Scientist: The target is an archaeal DUF835 domain-containing protein, with this sequence: MMQVILRQGNLYMLQGRDPSKLFNLCNNTKNQGGKILCITRIHPNQLKEEYGIPQDQTIWISQTVGSRNINPQNMGILTETVVRFLSTNVKSIVFLEGLEYLMAQNDFTKILKFINHVYEAVAINKSIMVFSMDPRAFSAREIAFLEKCAVAIDENDEVIIRMSD

The starting nanobody, numbered sequentially along its chain, is: EVQLQASGGGFVQPGGSLRLSCAASGATSNFYLMGWFRQAPGKEREFVSAIFVFLDNSHYYADSVKGRFTISRDNSKNTVYLQMNSLRAEDTATYYCAWRSKDSSDGGYDYWGQGTQVTVSS

Colleague: Every structure and binding outcome here comes from computation, with nothing measured.

Scientist: What does Y32V do in CDR1?

Colleague: It ranks far lower than the starting design, our baseline. The binder's Tyr32 rests against target Met103 and hydrogen-bonds to target Glu142. Valine is short and has no hydroxyl, so it probably cannot do either job, and the model finds no reliable placement for the variant.

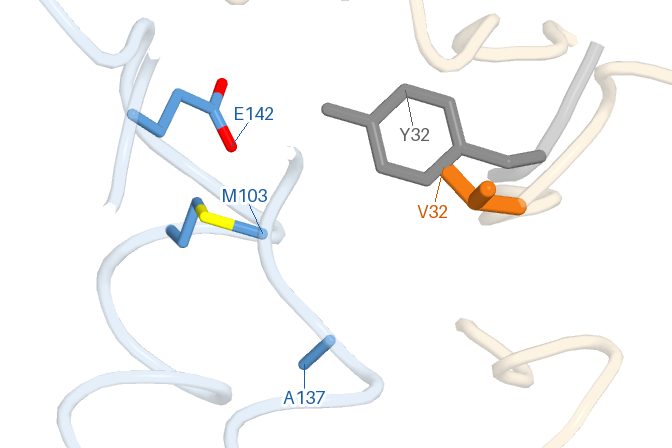
Y32V near target Met103, Ala137 and Glu142, with the old side chain gray, the new one orange and target residues blue. Each close-up shows one of several predicted models, with close polar atoms joined by dashes; the description keeps to bonds found in a majority of the models.

Scientist: What about Y32S together with L55R in CDR2 and S104N in CDR3?

Colleague: That variant scores below the baseline, and its docking is uncertain. It removes the tyrosine ring and puts a positive charge in place of binder Leu55, which lies against target Arg136 and Ala137. Binder Ser104 only grazes target Arg141. Lost packing or charge repulsion could be responsible, but the edits cannot be separated.

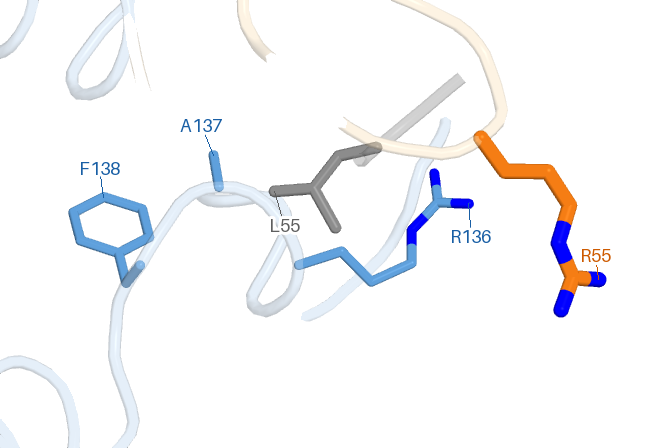
L55R near target Arg136, Ala137 and Phe138, with the variant laid onto the earlier design's pose.

Scientist: And S104D, S105E and G107V, all in CDR3?

Colleague: By the model, this variant is less likely to bind, and it has no dependable pose. Both serines merely brush target Arg141, whereas binder Gly107 forms a backbone-to-backbone hydrogen bond with target Phe108. Branched valine might disturb that close approach, though the added acids could also contribute.

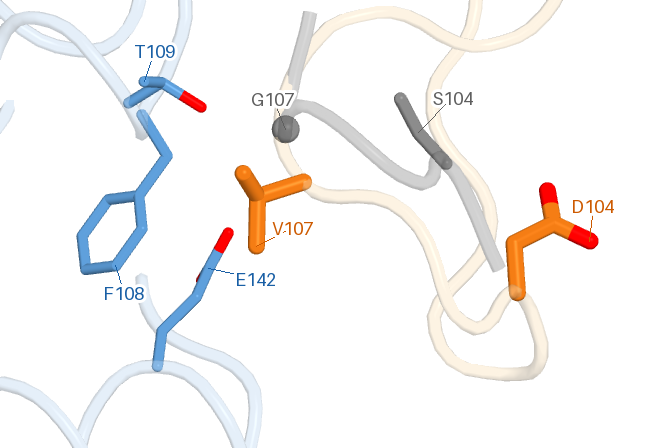
G107V and S104D with target Phe108, Thr109 and Glu142.

Scientist: How does G107P fare alone?

Colleague: It is predicted to be very damaging, leaving the complex poorly defined. Proline has no amide hydrogen and restricts the backbone, while glycine is flexible and takes up little room. The pairing with target Phe108 may depend on those properties of glycine.

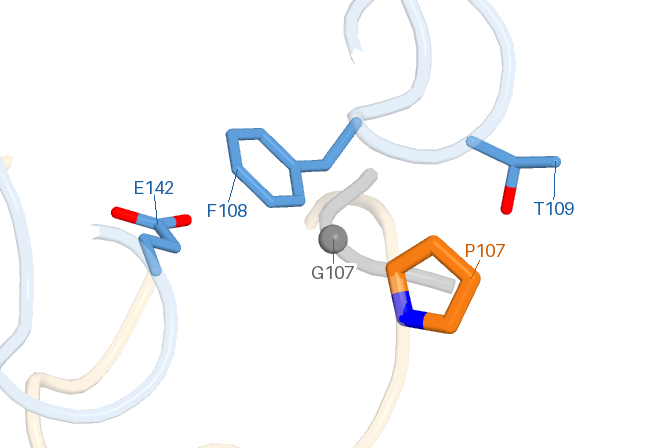
G107P with target Phe108, Thr109 and Glu142.

Scientist: What happens with L33F in CDR1?

Colleague: The variant falls far below the baseline. Binder Leu33 sits at the edge of contact with target Met103 and Ala104, on a helix. A rigid phenyl ring may crowd that space, although without a trustworthy pose this is only an inference.

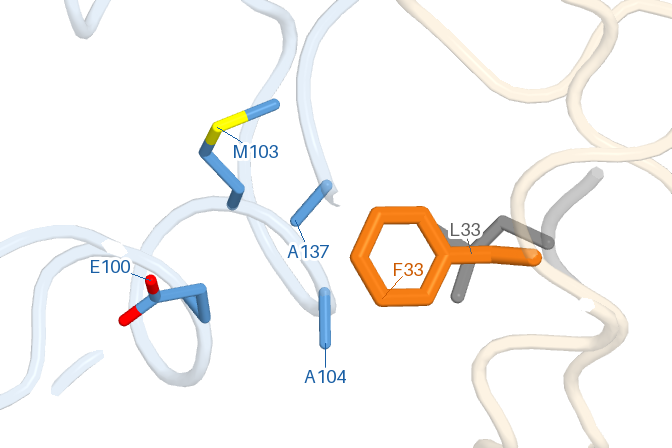
L33F with target Glu100, Met103, Ala104 and Ala137.

Scientist: And D56W in CDR2?

Colleague: It ranks lower, with no settled binding arrangement. Binder Asp56 makes a salt bridge with target Arg136. Tryptophan both removes the charge and adds a large ring, and this variant alone cannot tell us which matters.

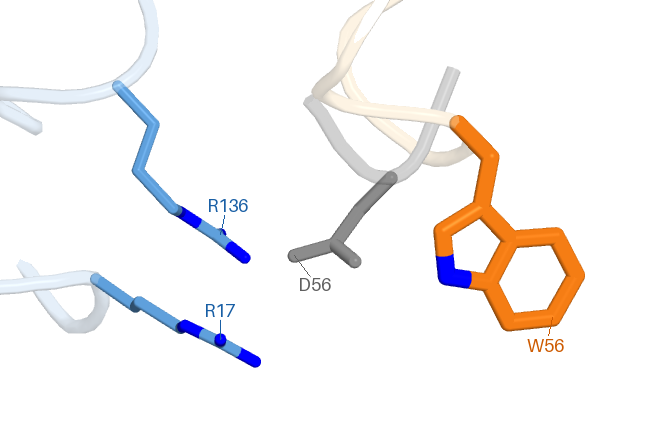
D56W with target Arg17 and Arg136.

Scientist: What if the edit there is D56R?

Colleague: That is predicted to be tolerated, ranking about level with the baseline, which stays unchanged. The salt bridge to target Arg136 disappears, and the new arginine makes no lasting contact. So the bridge seems dispensable. A flexible, charged side chain can perhaps turn toward water more easily than tryptophan can.

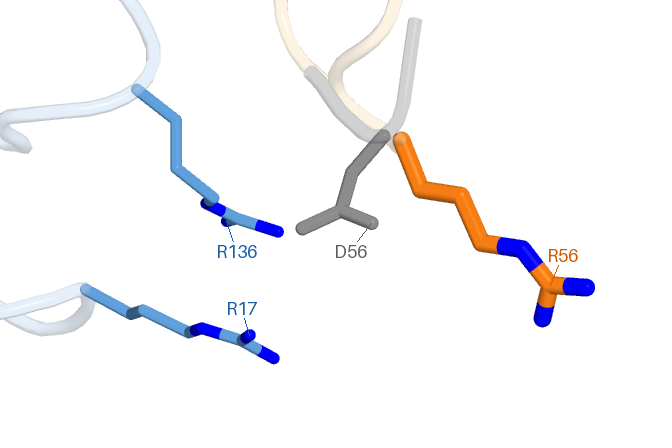
D56R with target Arg17 and Arg136.

Scientist: How about F52P in CDR2, with S104T and D106E in CDR3?

Colleague: Together they score far below the baseline, and the model cannot place the binder reliably. Binder Phe52 lies against target Glu100 and Ala137, so proline would remove that aromatic surface and could reshape the loop. Binder Asp106 hydrogen-bonds through its backbone to target Thr109 and sits near target Asp107, a like charge that glutamate does not relieve. Binder Ser104 is peripheral. No single edit can be blamed.

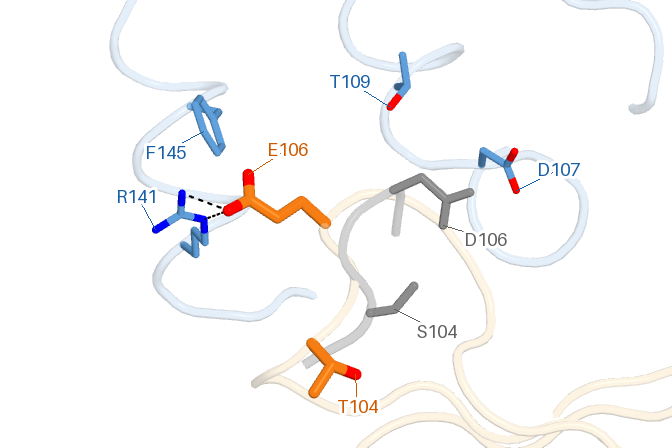
D106E and S104T with target Asp107, Thr109, Arg141 and Phe145.

Scientist: What does F54S do in CDR2?

Colleague: It ranks higher and becomes the baseline. Binder Phe54 has no consistent contact with the target, while Ser54 hydrogen-bonds to the backbone of target Arg136. A small polar residue plausibly suits this loop-side position better than an unused hydrophobic ring.

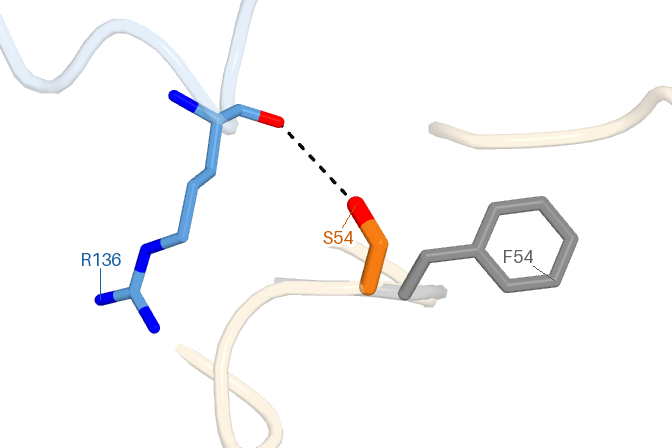
F54S with target Arg136.

Scientist: On that baseline, what about Y32D with R100M and S105Q in CDR3?

Colleague: The combination is predicted to be severely damaging, and no clear pose emerges. Binder Tyr32 here contacts target Met103, Ala137 and Glu142, and aspartate would bring a negative charge toward that glutamate. Binder Arg100 leans on target Met103 and hydrogen-bonds to its backbone, a bond methionine's side chain cannot donate. Binder Ser105 only skims target Arg141. The first two edits are plausible causes, but neither is isolated.

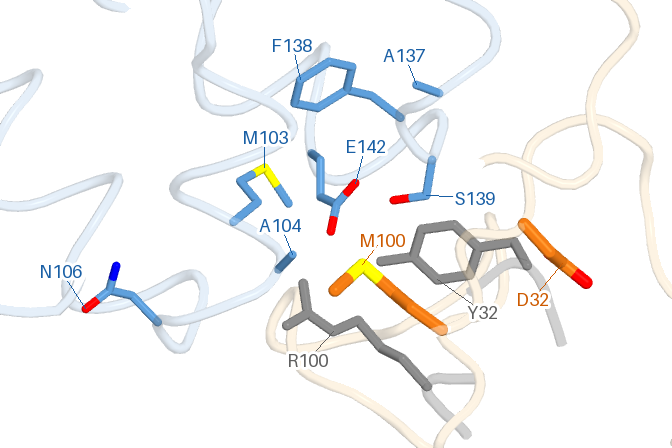
R100M and Y32D with target Met103, Ala104, Asn106, Ala137 and Glu142.

Scientist: And F52V and S54F, with Y109K in CDR3?

Colleague: This variant is much less likely to bind, by the model, and its placement is unresolved. It shrinks binder Phe52 beside target Glu100 and Ala137 and undoes the serine edit. It also replaces binder Tyr109, which covers target Ala104 and hydrogen-bonds to its backbone. Lisine-like flexibility is a poor substitute for a flat ring, though the loss could come from any of these edits.

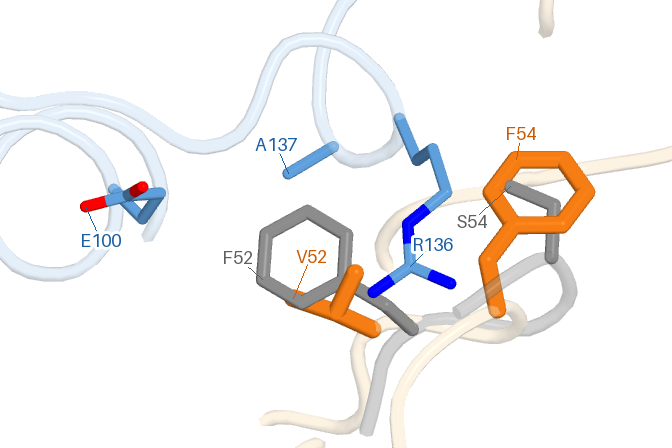
F52V and S54F with target Glu100, Arg136 and Ala137.

Scientist: How does G107D do?

Colleague: It ranks far lower, again without a credible pose. Aspartate adds a side chain where binder Gly107 meets the backbone of target Phe108, with acidic target Asp107 and Glu142 nearby. Repulsion may contribute, but uncharged proline also fares badly, so losing glycine's size and flexibility is the more general explanation.

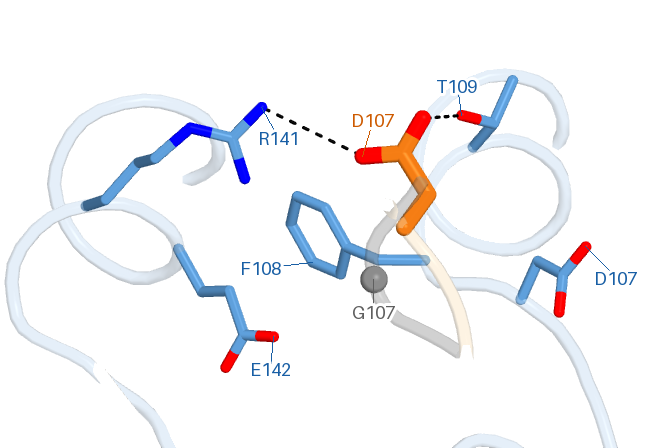
G107D with target Asp107, Phe108, Thr109, Arg141 and Glu142.

Scientist: What about L33V and L55M, with K102S in CDR3?

Colleague: The set is predicted to be advantageous, and all of it carries into the new baseline. Binder Leu55 touches only target Arg136 at this stage, while the longer, flexible Met55 spreads across target Glu100, Asp134, Arg136 and Ala137. Binder Val33 gives up leucine's contact with target Ala104, which binder Phe52 now reaches. Binder position 102 stays at the fringe of target Ser139.

Binder Tyr32 also loses its contact with target Met103, and binder Asp56 loses a salt bridge to target Arg17. Methionine's wider coverage is an appealing explanation for the gain, but the credit belongs to the group.

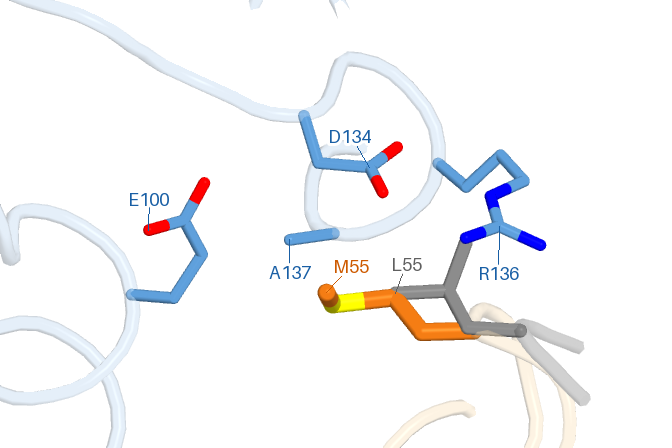
L55M with target Glu100, Asp134, Arg136 and Ala137.

Scientist: What does F52I do by itself?

Colleague: It scores far below the baseline. Binder Phe52 covers target Ala104 and Ala137, whereas isoleucine keeps no stable contact. Binder Tyr32 also slips off target Ala137, and binder Arg100 loses its hydrogen bond to the target Met103 backbone. Hydrophobicity alone seems insufficient: the ring probably fills the space over those small alanines and supports neighbouring contacts.

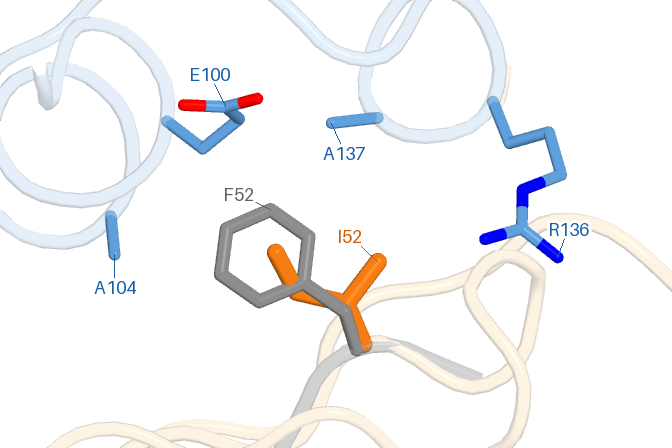
F52I with target Glu100, Ala104, Arg136 and Ala137.

Scientist: And S58G in CDR2?

Colleague: The variant ranks higher and takes over as the baseline. Neither serine nor glycine holds a contact with the target there, and binder Ser54 actually loses its hydrogen bond to the target Arg136 backbone. The contacts do not explain the gain, although glycine might ease the loop's shape.

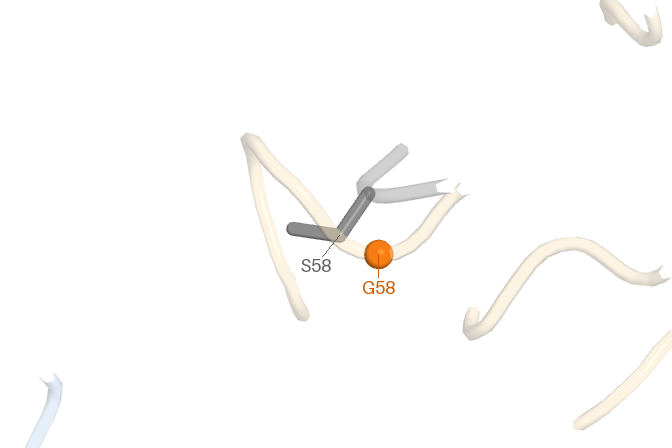
S58G, with no target residue close enough to be drawn.

Scientist: What happens when Y32V is combined with M55L and S102K?

Colleague: By the model, that variant is less likely to bind. Binder Tyr32 now nestles against target Ala137, Phe138 and Glu142 and hydrogen-bonds to the glutamate, while valine retains none of this. Binder Leu55 keeps target Asp134, Arg136 and Ala137 but lacks methionine's reach to Glu100. Binder Lys102 stays marginal near target Ser139, and binder Ser54 gains contact with target Arg136. The decline fits the earlier Y32V result, though the two reversions may share in it.

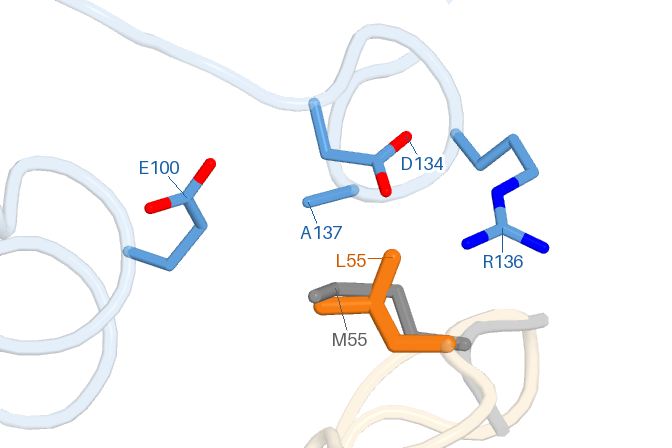
M55L with target Glu100, Asp134, Arg136 and Ala137.

Scientist: How about D56Y?

Colleague: It ranks far lower. Tyrosine trades the salt bridge with target Arg136 for contact with target Glu100, Asp134, Arg136 and Ala137, and binder Ser54 regains its hydrogen bond. But this is the patch binder Met55 occupies. The methionine loses target Asp134 and Arg136, and binder Tyr32 loses target Ala137. Since arginine is tolerated at position 56 and tryptophan is not, the likelier problem is a ring displacing its neighbours, even as it makes contacts of its own.

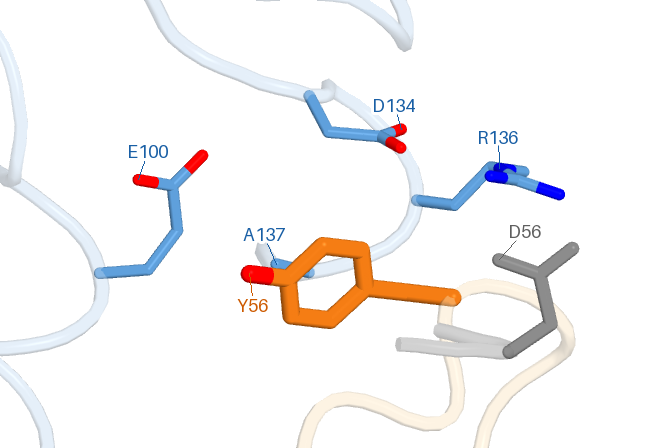
D56Y with target Glu100, Asp134, Arg136 and Ala137, with the old binder laid onto the new pose.

Scientist: And G107E?

Colleague: That edit is predicted to be strongly damaging. The backbone hydrogen bond to target Phe108 is gone, and the glutamate only just reaches target Asp107 and Thr109. As with the other replacements here, it seems to prevent the close backbone approach that glycine allows.

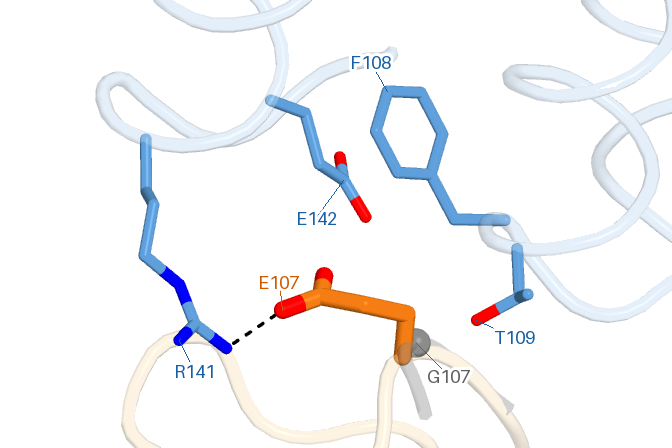
G107E with target Phe108, Thr109, Arg141 and Glu142.

Scientist: Which design is best overall?

Colleague: The baseline carrying L33V, F54S, L55M, S58G and K102S. It ranks far higher than the start, and its predicted interface is confident. Its sequence is: EVQLQASGGGFVQPGGSLRLSCAASGATSNFYVMGWFRQAPGKEREFVSAIFVSMDNGHYYADSVKGRFTISRDNSKNTVYLQMNSLRAEDTATYYCAWRSSDSSDGGYDYWGQGTQVTVSS

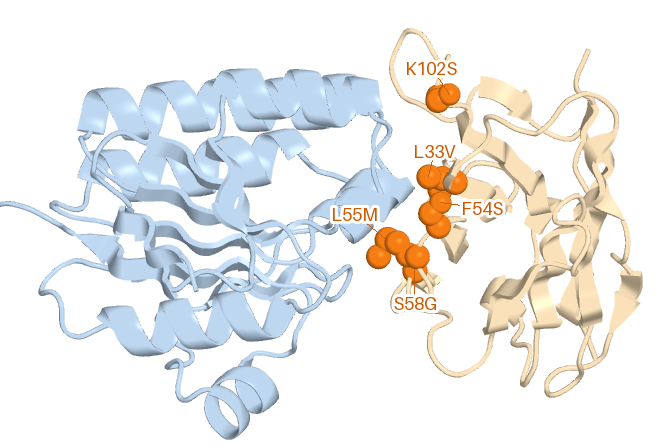
The whole final complex, with the target pale blue, the binder pale orange and side chains that differ from the start as orange spheres.

Scientist: So what does this target want from a binder?

Colleague: The predictions favor aromatic rings over the target's helical surface: binder Tyr32 against Ala137, Phe138 and Glu142, with its hydroxyl available to bond, and binder Phe52 across Glu100, Ala104 and Ala137. They also favor glycine at binder position 107, pairing with the target Phe108 backbone. These have the clearest support from single edits.

Binder Arg100 bonds to the backbone of target Met103 and Asn106, binder Tyr109 to that of Ala104, and binder Asp106 to that of Thr109, but these residues are only edited in groups. The binder's framework contributes too, untested by edits: Phe47 meets target Ala104 and Gln105, Tyr60 meets Arg41, Glu100 and Tyr101, Tyr61 bonds to Tyr101, and Asp63 bonds to Ser62 and Gln63.

In CDR2, the model prefers serine at 54 and glycine at 58, and accepts either aspartate or arginine at 56. Flexible methionine at 55 looks well suited to the patch around target Arg136, though it arrives together with Val33 and Ser102. The predictions argue against aromatic bulk at binder positions 33 and 56, shrinking the rings at 32 and 52, and replacing Gly107.